Substitutions in a minibinder against cobalamin biosynthesis protein CbiG

Target, cobalamin biosynthesis protein CbiG: MSRLFSAYVIVDWSAAAKPTTGADSIWIGVLKRDVRFRLSFESYNPATRGEAEAKLAAILDDLKKRGERALVGFDFPLGFPRGLAQALALPGETPWRAVWDQLAKMVKDKADNTNNRFGVGSEINRRLTGGPFPFWGCPPKDALTTLQPKRPREHGPDDLPEFRYADQAAKGAHSIWKLYYNGSVGGQAIMGIPAVRRLKDARGDAVRVWPFETGFKALTDADLEGVEVVVAEVYPSLLKPTPAPGEVKDLAQVRSLAEHFAKLDEAGKLGTSFDAPKSLAEDALAAAATEEGWILGA

Starting binder: DWFQLNTDIDALGPEAREILKALFQQLLNELENAGDDSEENQDQIQYIKFLIAQLSGEDGSDAEAAANRKYYR

Co-folded model of the target and the binder:
Amino acid sequence: MSRLFSAYVIVDWSAAAKPTTGADSIWIGVLKRDVRFRLSFESYNPATRGEAEAKLAAILDDLKKRGERALVGFDFPLGFPRGLAQALALPGETPWRAVWDQLAKMVKDKADNTNNRFGVGSEINRRLTGGPFPFWGCPPKDALTTLQPKRPREHGPDDLPEFRYADQAAKGAHSIWKLYYNGSVGGQAIMGIPAVRRLKDARGDAVRVWPFETGFKALTDADLEGVEVVVAEVYPSLLKPTPAPGEVKDLAQVRSLAEHFAKLDEAGKLGTSFDAPKSLAEDALAAAATEEGWILGA
Amino acid sequence: DWFQLNTDIDALGPEAREILKALFQQLLNELENAGDDSEENQDQIQYIKFLIAQLSGEDGSDAEAAANRKYYR
Repeated sequence: MSRLFSAYVIVDWSAAAKPTTGADSIWIGVLKRDVRFRLSFESYNPATRGEAEAKLAAILDDLKKRGERALVGFDFPLGFPRGLAQALALPGETPWRAVWDQLAKMVKDKADNTNNRFGVGSEINRRLTGGPFPFWGCPPKDALTTLQPKRPREHGPDDLPEFRYADQAAKGAHSIWKLYYNGSVGGQAIMGIPAVRRLKDARGDAVRVWPFETGFKALTDADLEGVEVVVAEVYPSLLKPTPAPGEVKDLAQVRSLAEHFAKLDEAGKLGTSFDAPKSLAEDALAAAATEEGWILGA
Repeated sequence: DWFQLNTDIDALGPEAREILKALFQQLLNELENAGDDSEENQDQIQYIKFLIAQLSGEDGSDAEAAANRKYYR
């Protein structure tokens, strides 16, 4: 059996502060094989992060009842540049988990998408430097003592890195420290990591987060025995899809990624996508596997 | 340098709001006509648009939506 998954779920996330649909909002694409192994695609456009989590949970619960394994891709970083957990003096020996636990404590997300992402960025800045660094980017009304709209300075050798190793490998990726403005991903990560944590903690060892829990390895069906979900960071613009007439770009991106991974899996080639990038130095690989994360397909 | 307003907009009187709005609209026109596609300039444009919306008593929804776009790379 060459396929690892029977479902490919791509989640295009959003840090929006109000209910939003259509372009630049949350999209969930679900590509799955039926009993005859034919692929079908469904999409959802929940208006809020809470509705998105509920929809994703319902999709995964249905797949579990059918005994089917899913790949779930999120379009935001699952970790921060190396050194964050240590710089915050977070408890525990697992840096990615320590950061996830800390964000889960700090983040507040209301049913109408009202959220505190700028307050979270400001408080982390206060703990790290006492000033408005390294997080930056906010509208005028959200400026705080330790969070400002403008990038305050460059990262030096004594600062936390501006970029993850994955961000350097992904052409055009933005810094996770940028919370606001076109192209920012920091807000998505702050709001999204607690949601992924809830998904995982509700399901325990049935969910494995790549590369944090799997390491870098060419995954086989035997490696995934008892695993219902593999979670990975994805990067929607890697494929540069052309939207169909009337199709929003967000939807085209999630559909294209789902189809891409399904094609690789049908060819028996998706498992090797979880292996280590050949060009990555040993310490960068260790940082990616324990703290920063990596992008599937990068 | 990148302009940033340090005054609480909600505390401003109507006359001050109109003066600042006119100044920022002129700045926005200049920034948009300069043809500078750098990330920093685009961020500044988005900031000024949101500031103008606040000065106008609008909720800033369109400027906020544009500034939170997530599909780029």

All structures and effects described here came from a structural model and remain predictions, unverified by measurement.

Relative to the starting design, the Asp43Ala and Lys70Arg variant was predicted to bind far worse, and it could not be placed reliably on the target. Binder Asp43, in helix 2, had formed a salt bridge with target Lys178 and rested against Tyr181, while binder Lys70, in the C-terminal loop, had contacted target Asp24. Arginine preserves the charge at position 70, whereas alanine cannot form a salt bridge, making Asp43Ala the likelier cause.

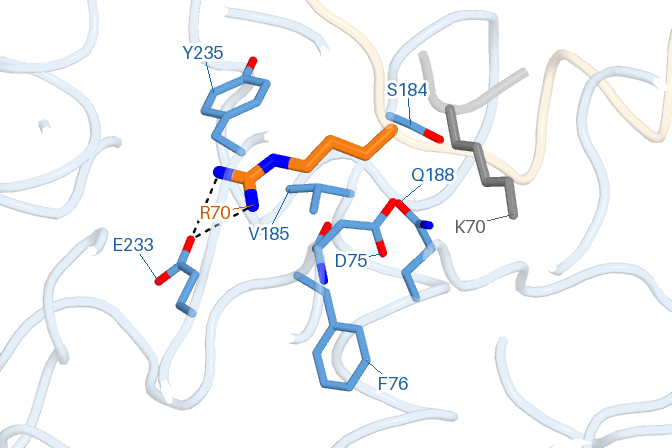
Lys70Arg near target Asp75, Phe76 and Glu233, with the old side chain gray, the new one orange and target residues blue. These views use one predicted model apiece and draw its polar contacts as dashes; the text counts only contacts that most of the models share.

Phe50Gln with Tyr71Arg was likely an improvement and became the incumbent. In helix 2, binder Gln50 kept phenylalanine's contacts with target Pro139 and Pro140, gave up Lys141 and added a hydrogen bond to Tyr180. In the C-terminal loop, Tyr71 had lain against target Lys249, whereas Arg71 only grazed Gly183. The new hydrogen bond may have helped, but the substitutions were not tested separately.

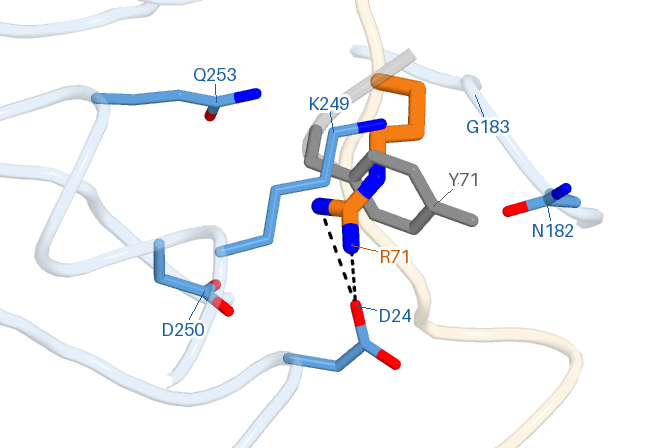
Tyr71Arg near target Gly183, Lys249 and Asp250.

Grafting Ser61Asp and Arg69Lys onto the incumbent left its predicted grip about unchanged, and neither was kept. Binder position 61, in helix 3, lost its hydrogen bond to target Lys18. Binder Lys69 lacked arginine's salt bridge to target Asp24 but hydrogen-bonded, backbone to backbone, with Ser184 as well as Gly183. The lost interactions were apparently dispensable or offset.

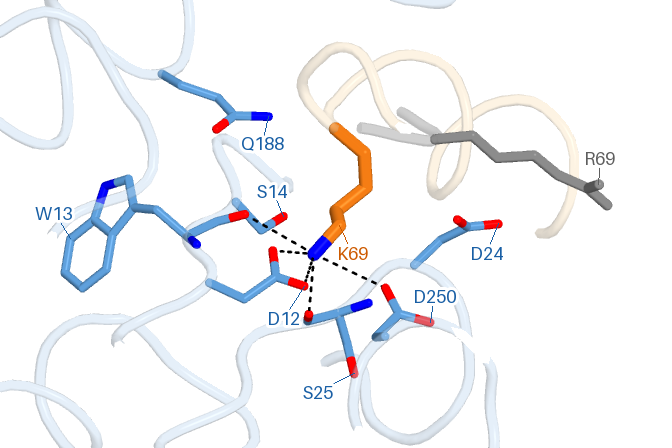
Arg69Lys near target Asp12, Asp24 and Ser25.

The Leu51Tyr, Ala67Met and Tyr72Phe variant was expected to bind about as well as the incumbent, which was retained. Binder Tyr51 met target Pro140 as leucine had, Met67 reached target Tyr181 in addition to Tyr180, and Phe72 lay more fully against target Tyr235. However, the binder repositioned, and its Gln4 left target Gln148 and Pro149 while its Glu40 paired with target Lys150. Gains and losses may have cancelled.

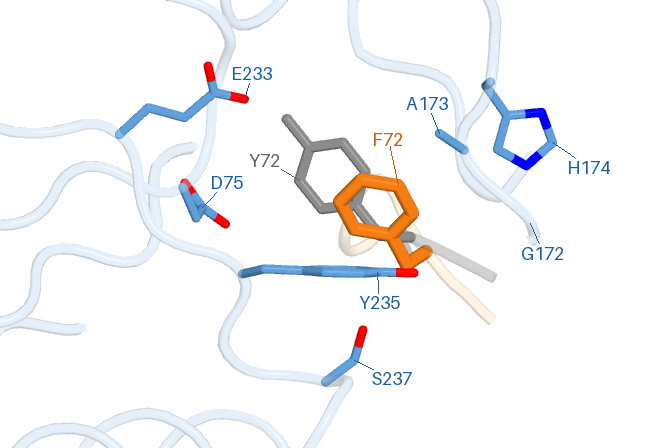
Tyr72Phe near target His174, Tyr235 and Ser237.

With Tyr47Gly and Ser61Thr, the modelled grip was far looser than before, and no dependable binding mode emerged. Binder Tyr47, in helix 2, had rested on target Pro140 and Pro149, and Ser61 had hydrogen-bonded to target Lys18. That bond had already been lost without evident cost, which pointed toward Tyr47Gly. Glycine removes a ring well suited to proline surfaces and also tends to destabilize helices.

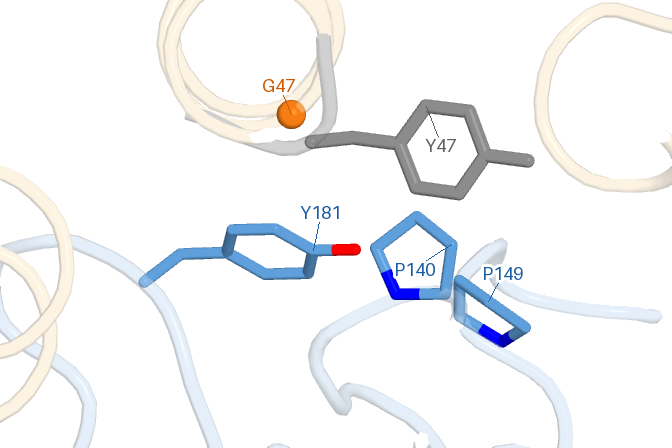
Tyr47Gly near target Pro140, Pro149 and Tyr181.

Relative to the incumbent, Ala34Ser with Arg71Tyr was computed to bind about the same, and the pair was not adopted. Binder position 34, in helix 1, had no lasting target contact in either form. The restored Tyr71 lay against target His174, Gly183 and Val185, more extensively than arginine, but binder Glu39 lost a salt bridge to target Lys178. Arginine thus seemed inessential at position 71.

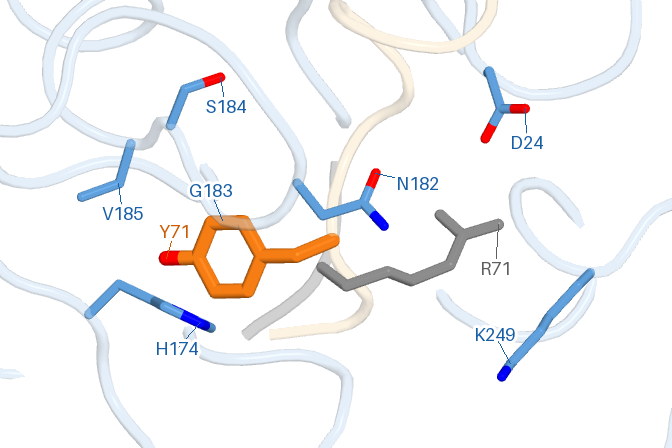
Arg71Tyr near target His174, Gly183 and Val185.

Asn68Asp with Arg71Tyr was likely an improvement, and both were carried forward. Binder Asn68, in the C-terminal loop, had only brushed the target, whereas Asp68 formed a salt bridge with target Arg117 and leaned on Tyr180. Tyr71 regained its contacts and hydrogen-bonded to target His174, and the binder resettled with its Glu39 and Asp43 engaging target Asn182. Since Tyr71 had brought no gain alongside Ala34Ser, the new charge pair was a plausible contributor, though Asp68 was never tested alone.

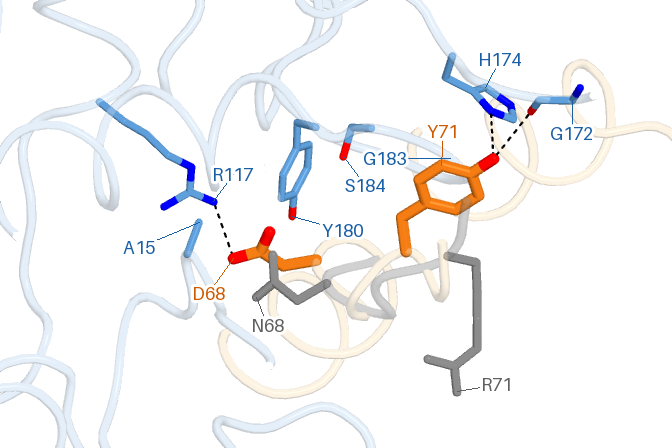
Arg71Tyr and Asn68Asp near target Arg117, His174 and Tyr180.

Introducing Glu39Gln, Asp43Met and Tyr72Lys greatly loosened the predicted grip, leaving the binder's placement uncertain. Binder Glu39 had hydrogen-bonded to target His174, Asp43 to target Asn182 while pairing with Lys178, and Tyr72 to target Asp24 and Asp250. Neutralizing both helix 2 carboxylates plausibly disrupted a polar anchor, consistent with the Asp43Ala variant, although any of the substitutions could have contributed.

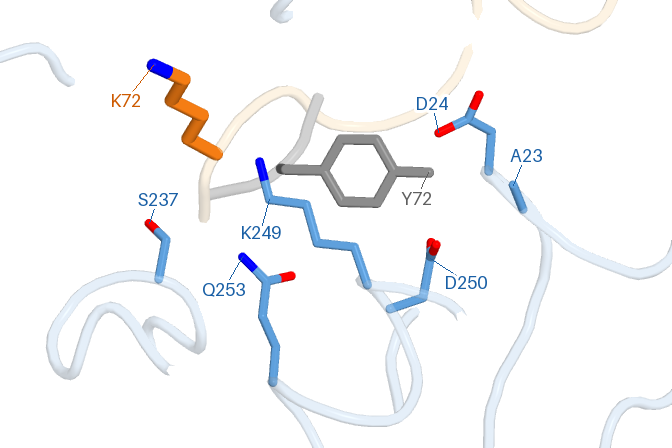
Tyr72Lys near target Asp24, Lys249 and Asp250.

The Ser61Leu and Arg69Tyr variant was expected to bind less tightly than the incumbent and was discarded. Both old side chains had been marginal at the interface. Binder Leu61 now reached target Pro139, and Tyr69 contacted target Ala15 and Tyr180 and hydrogen-bonded to Arg117. Yet the binder moved, and its Glu64 in helix 3 lost a salt bridge to target Lys141 and a backbone hydrogen bond with Tyr180. These losses may have outweighed the new contacts.

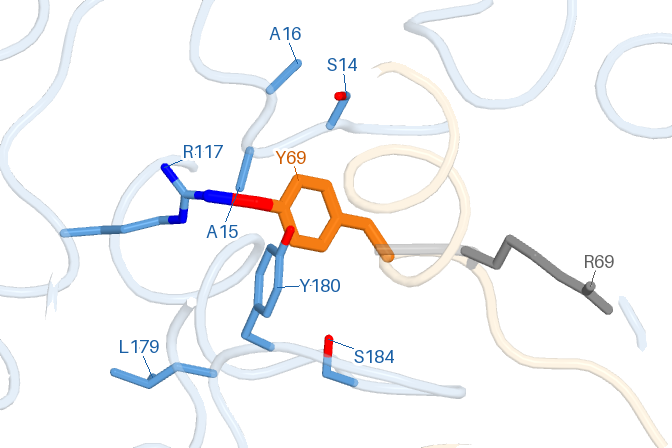
Arg69Tyr near target Ala15, Arg117 and Tyr180, with the old binder superposed on the new pose.

With Gln42Glu and Arg73Leu, the computed grip was looser than before, and the incumbent stood. Binder position 42, in helix 2, skimmed target Asn182 either way. The terminal Arg73 had formed a salt bridge with target Glu233, lain against Phe76 and Tyr235, and hydrogen-bonded to the Val234 backbone, whereas Leu73 merely grazed Ser237. The binder also shifted, again losing its Glu64 interactions. Leucine probably lacked the reach and charge that this site favored.

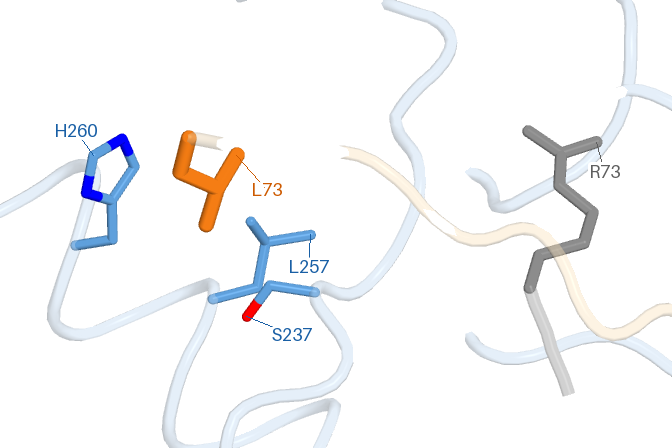
Arg73Leu near target Ser237, Leu257 and His260, with the old binder superposed on the new pose.

Relative to the incumbent, the Asp1Ser, Gly60Thr and Tyr72Arg variant was predicted to bind better, and it took over. Binder Ser1 gave up a faint contact with target Lys150, and Thr60 made a faint one with target Lys141. Arg72 exchanged tyrosine's hydrogen bonds to target Asp24 and Asp250 for a salt bridge with Asp24, despite lying near Lys249. Binder Asp62 also paired with target Lys18. Better charge matching may explain the gain, which could not be assigned to one substitution.

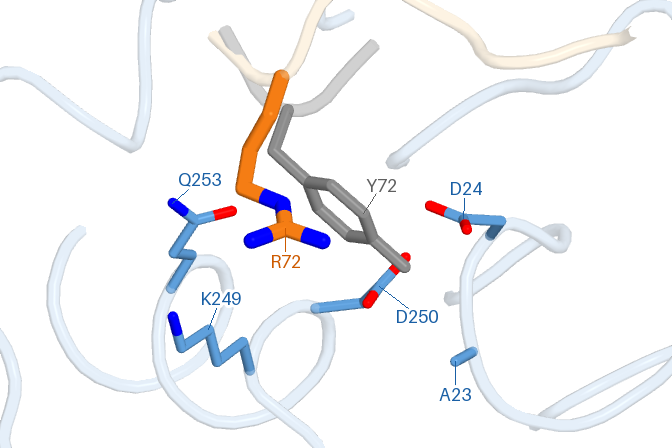
Tyr72Arg near target Asp24, Lys249 and Asp250.

Gln46Asp alone was likely an improvement and was carried forward. This helix 2 position of the binder lay against target Tyr181 before and after, so its own contacts did not explain the result. The effect may have been indirect, since binder Arg69 gained contact with target Tyr181 and a backbone hydrogen bond with Ser184.

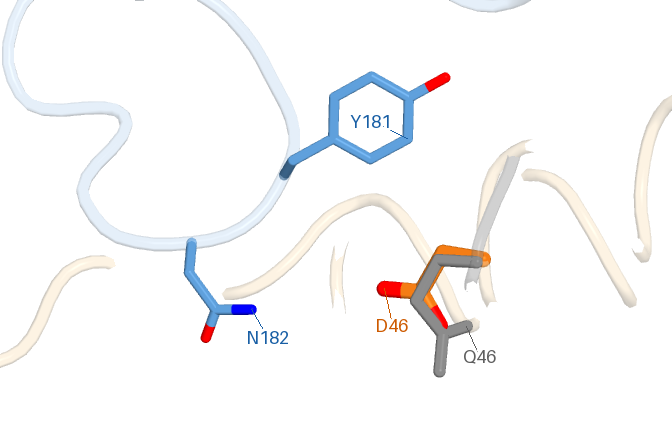
Gln46Asp beside target Tyr181 and Asn182.

Grafting Gln4Glu and Asp43Ala onto the incumbent sharply weakened its predicted grip, and the model found no reliable arrangement. Binder Gln4, in the N-terminal loop, had hydrogen-bonded to target Gln148 and the Lys150 backbone, and glutamate lacks its amide donor. Ala43 could supply neither the salt bridge to target Lys178 nor side-chain hydrogen bonds to Asn182. Every variant lacking Asp43 had fared similarly, although each carried other substitutions.

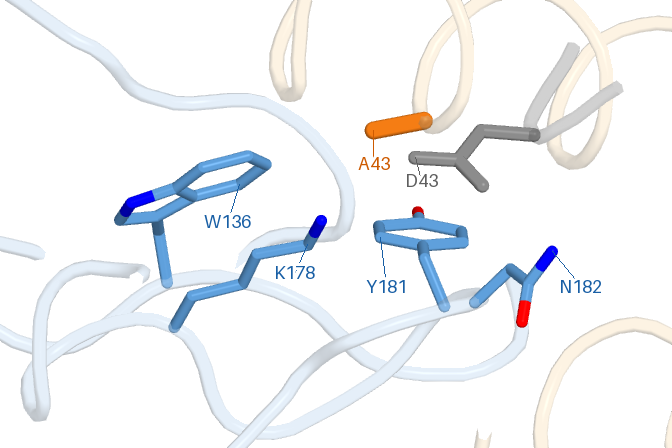
Asp43Ala near target Lys178, Tyr181 and Asn182.

The Leu51Phe, Tyr71Thr and Arg72His variant was expected to bind less tightly than the incumbent and was set aside. Binder Phe51 made weaker contact with target Pro140 than leucine had. Thr71 retained target Gly183 and Val185 but lost His174 and Gln188, and His72 traded salt bridges to target Asp24 and Asp250 for a backbone hydrogen bond with Ser237. New polar contacts from helix 2 apparently did not compensate.

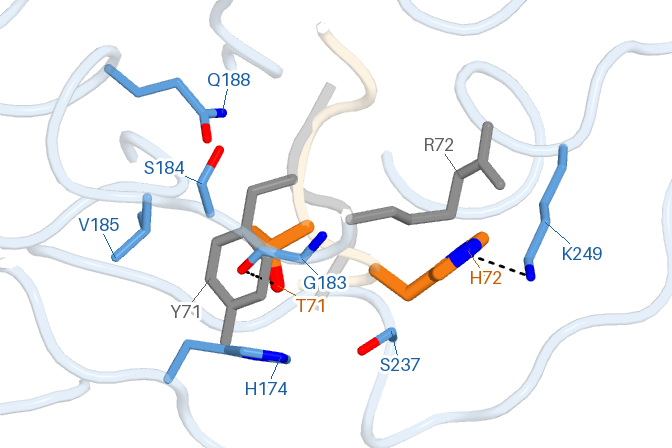
Tyr71Thr and Arg72His near target His174, Val185 and Ser237.

With Ser1Asn, Gln50Met and Arg72Asn, the predicted grip was about as tight as before, so the incumbent remained. Binder Asn1 made no persistent contact. Met50 replaced glutamine's hydrogen bonds to target Tyr180 and Tyr181 with nonpolar contact across those rings, Pro139 and Pro140. Asn72 kept a hydrogen bond to target Asp24 in place of the salt bridges. Either both positions were tolerant or their effects balanced.

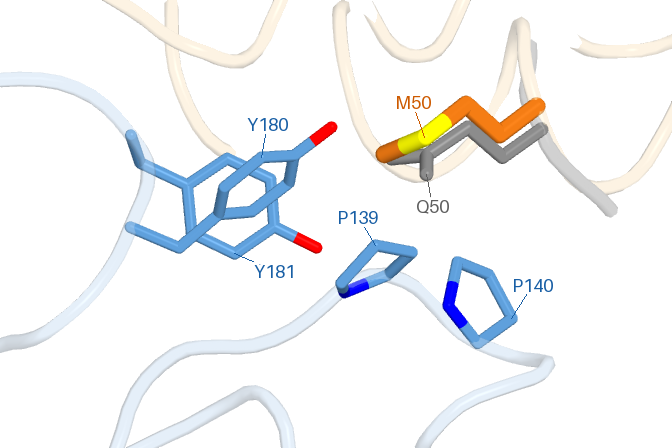
Gln50Met near target Pro139, Pro140, Tyr180 and Tyr181.

The best design carried Asp1Ser, Gln46Asp, Phe50Gln, Gly60Thr, Asn68Asp and Tyr72Arg, with position 71 back at tyrosine. It had a confidently modelled interface and was predicted to bind far better than the starting design.

Final binder: SWFQLNTDIDALGPEAREILKALFQQLLNELENAGDDSEENQDQIDYIKQLIAQLSGEDTSDAEAAADRKYRR

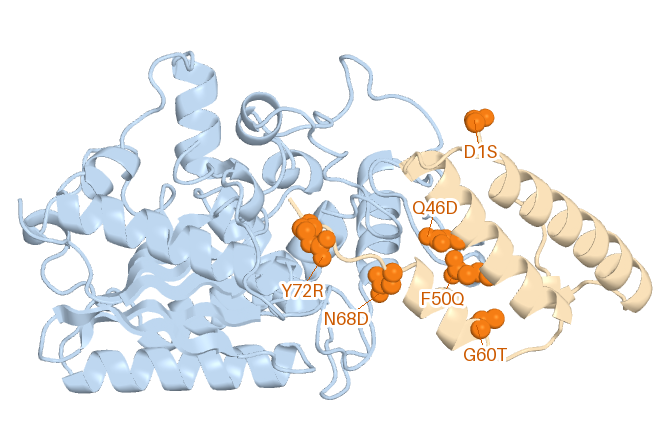
The final complex, with the target pale blue, the binder pale orange and side chains differing from the start as orange spheres.

The predictions favored an interface carried by binder helix 2 and the C-terminal loop, supported by Trp2 and Gln4 near target Pro149 and Lys150. In helix 2, they favored Asp43 facing target Lys178 and Asn182, Glu39 beside target His174, the Tyr47 ring on the target's prolines, and aspartate over glutamine at 46. Position 50 appeared to accept glutamine or methionine. In the loop, the preferred arrangement had Asp68 opposite target Arg117, Tyr71 against target His174 and Val185, arginine or perhaps asparagine at 72 near target Asp24, and Arg73 reaching target Glu233. Mostly on the evidence of combined substitutions, the predictions argued against neutralizing Asp43, removing the Tyr47 ring, replacing Arg73 with leucine, and adding bulk that separates binder Glu64 from target Lys141.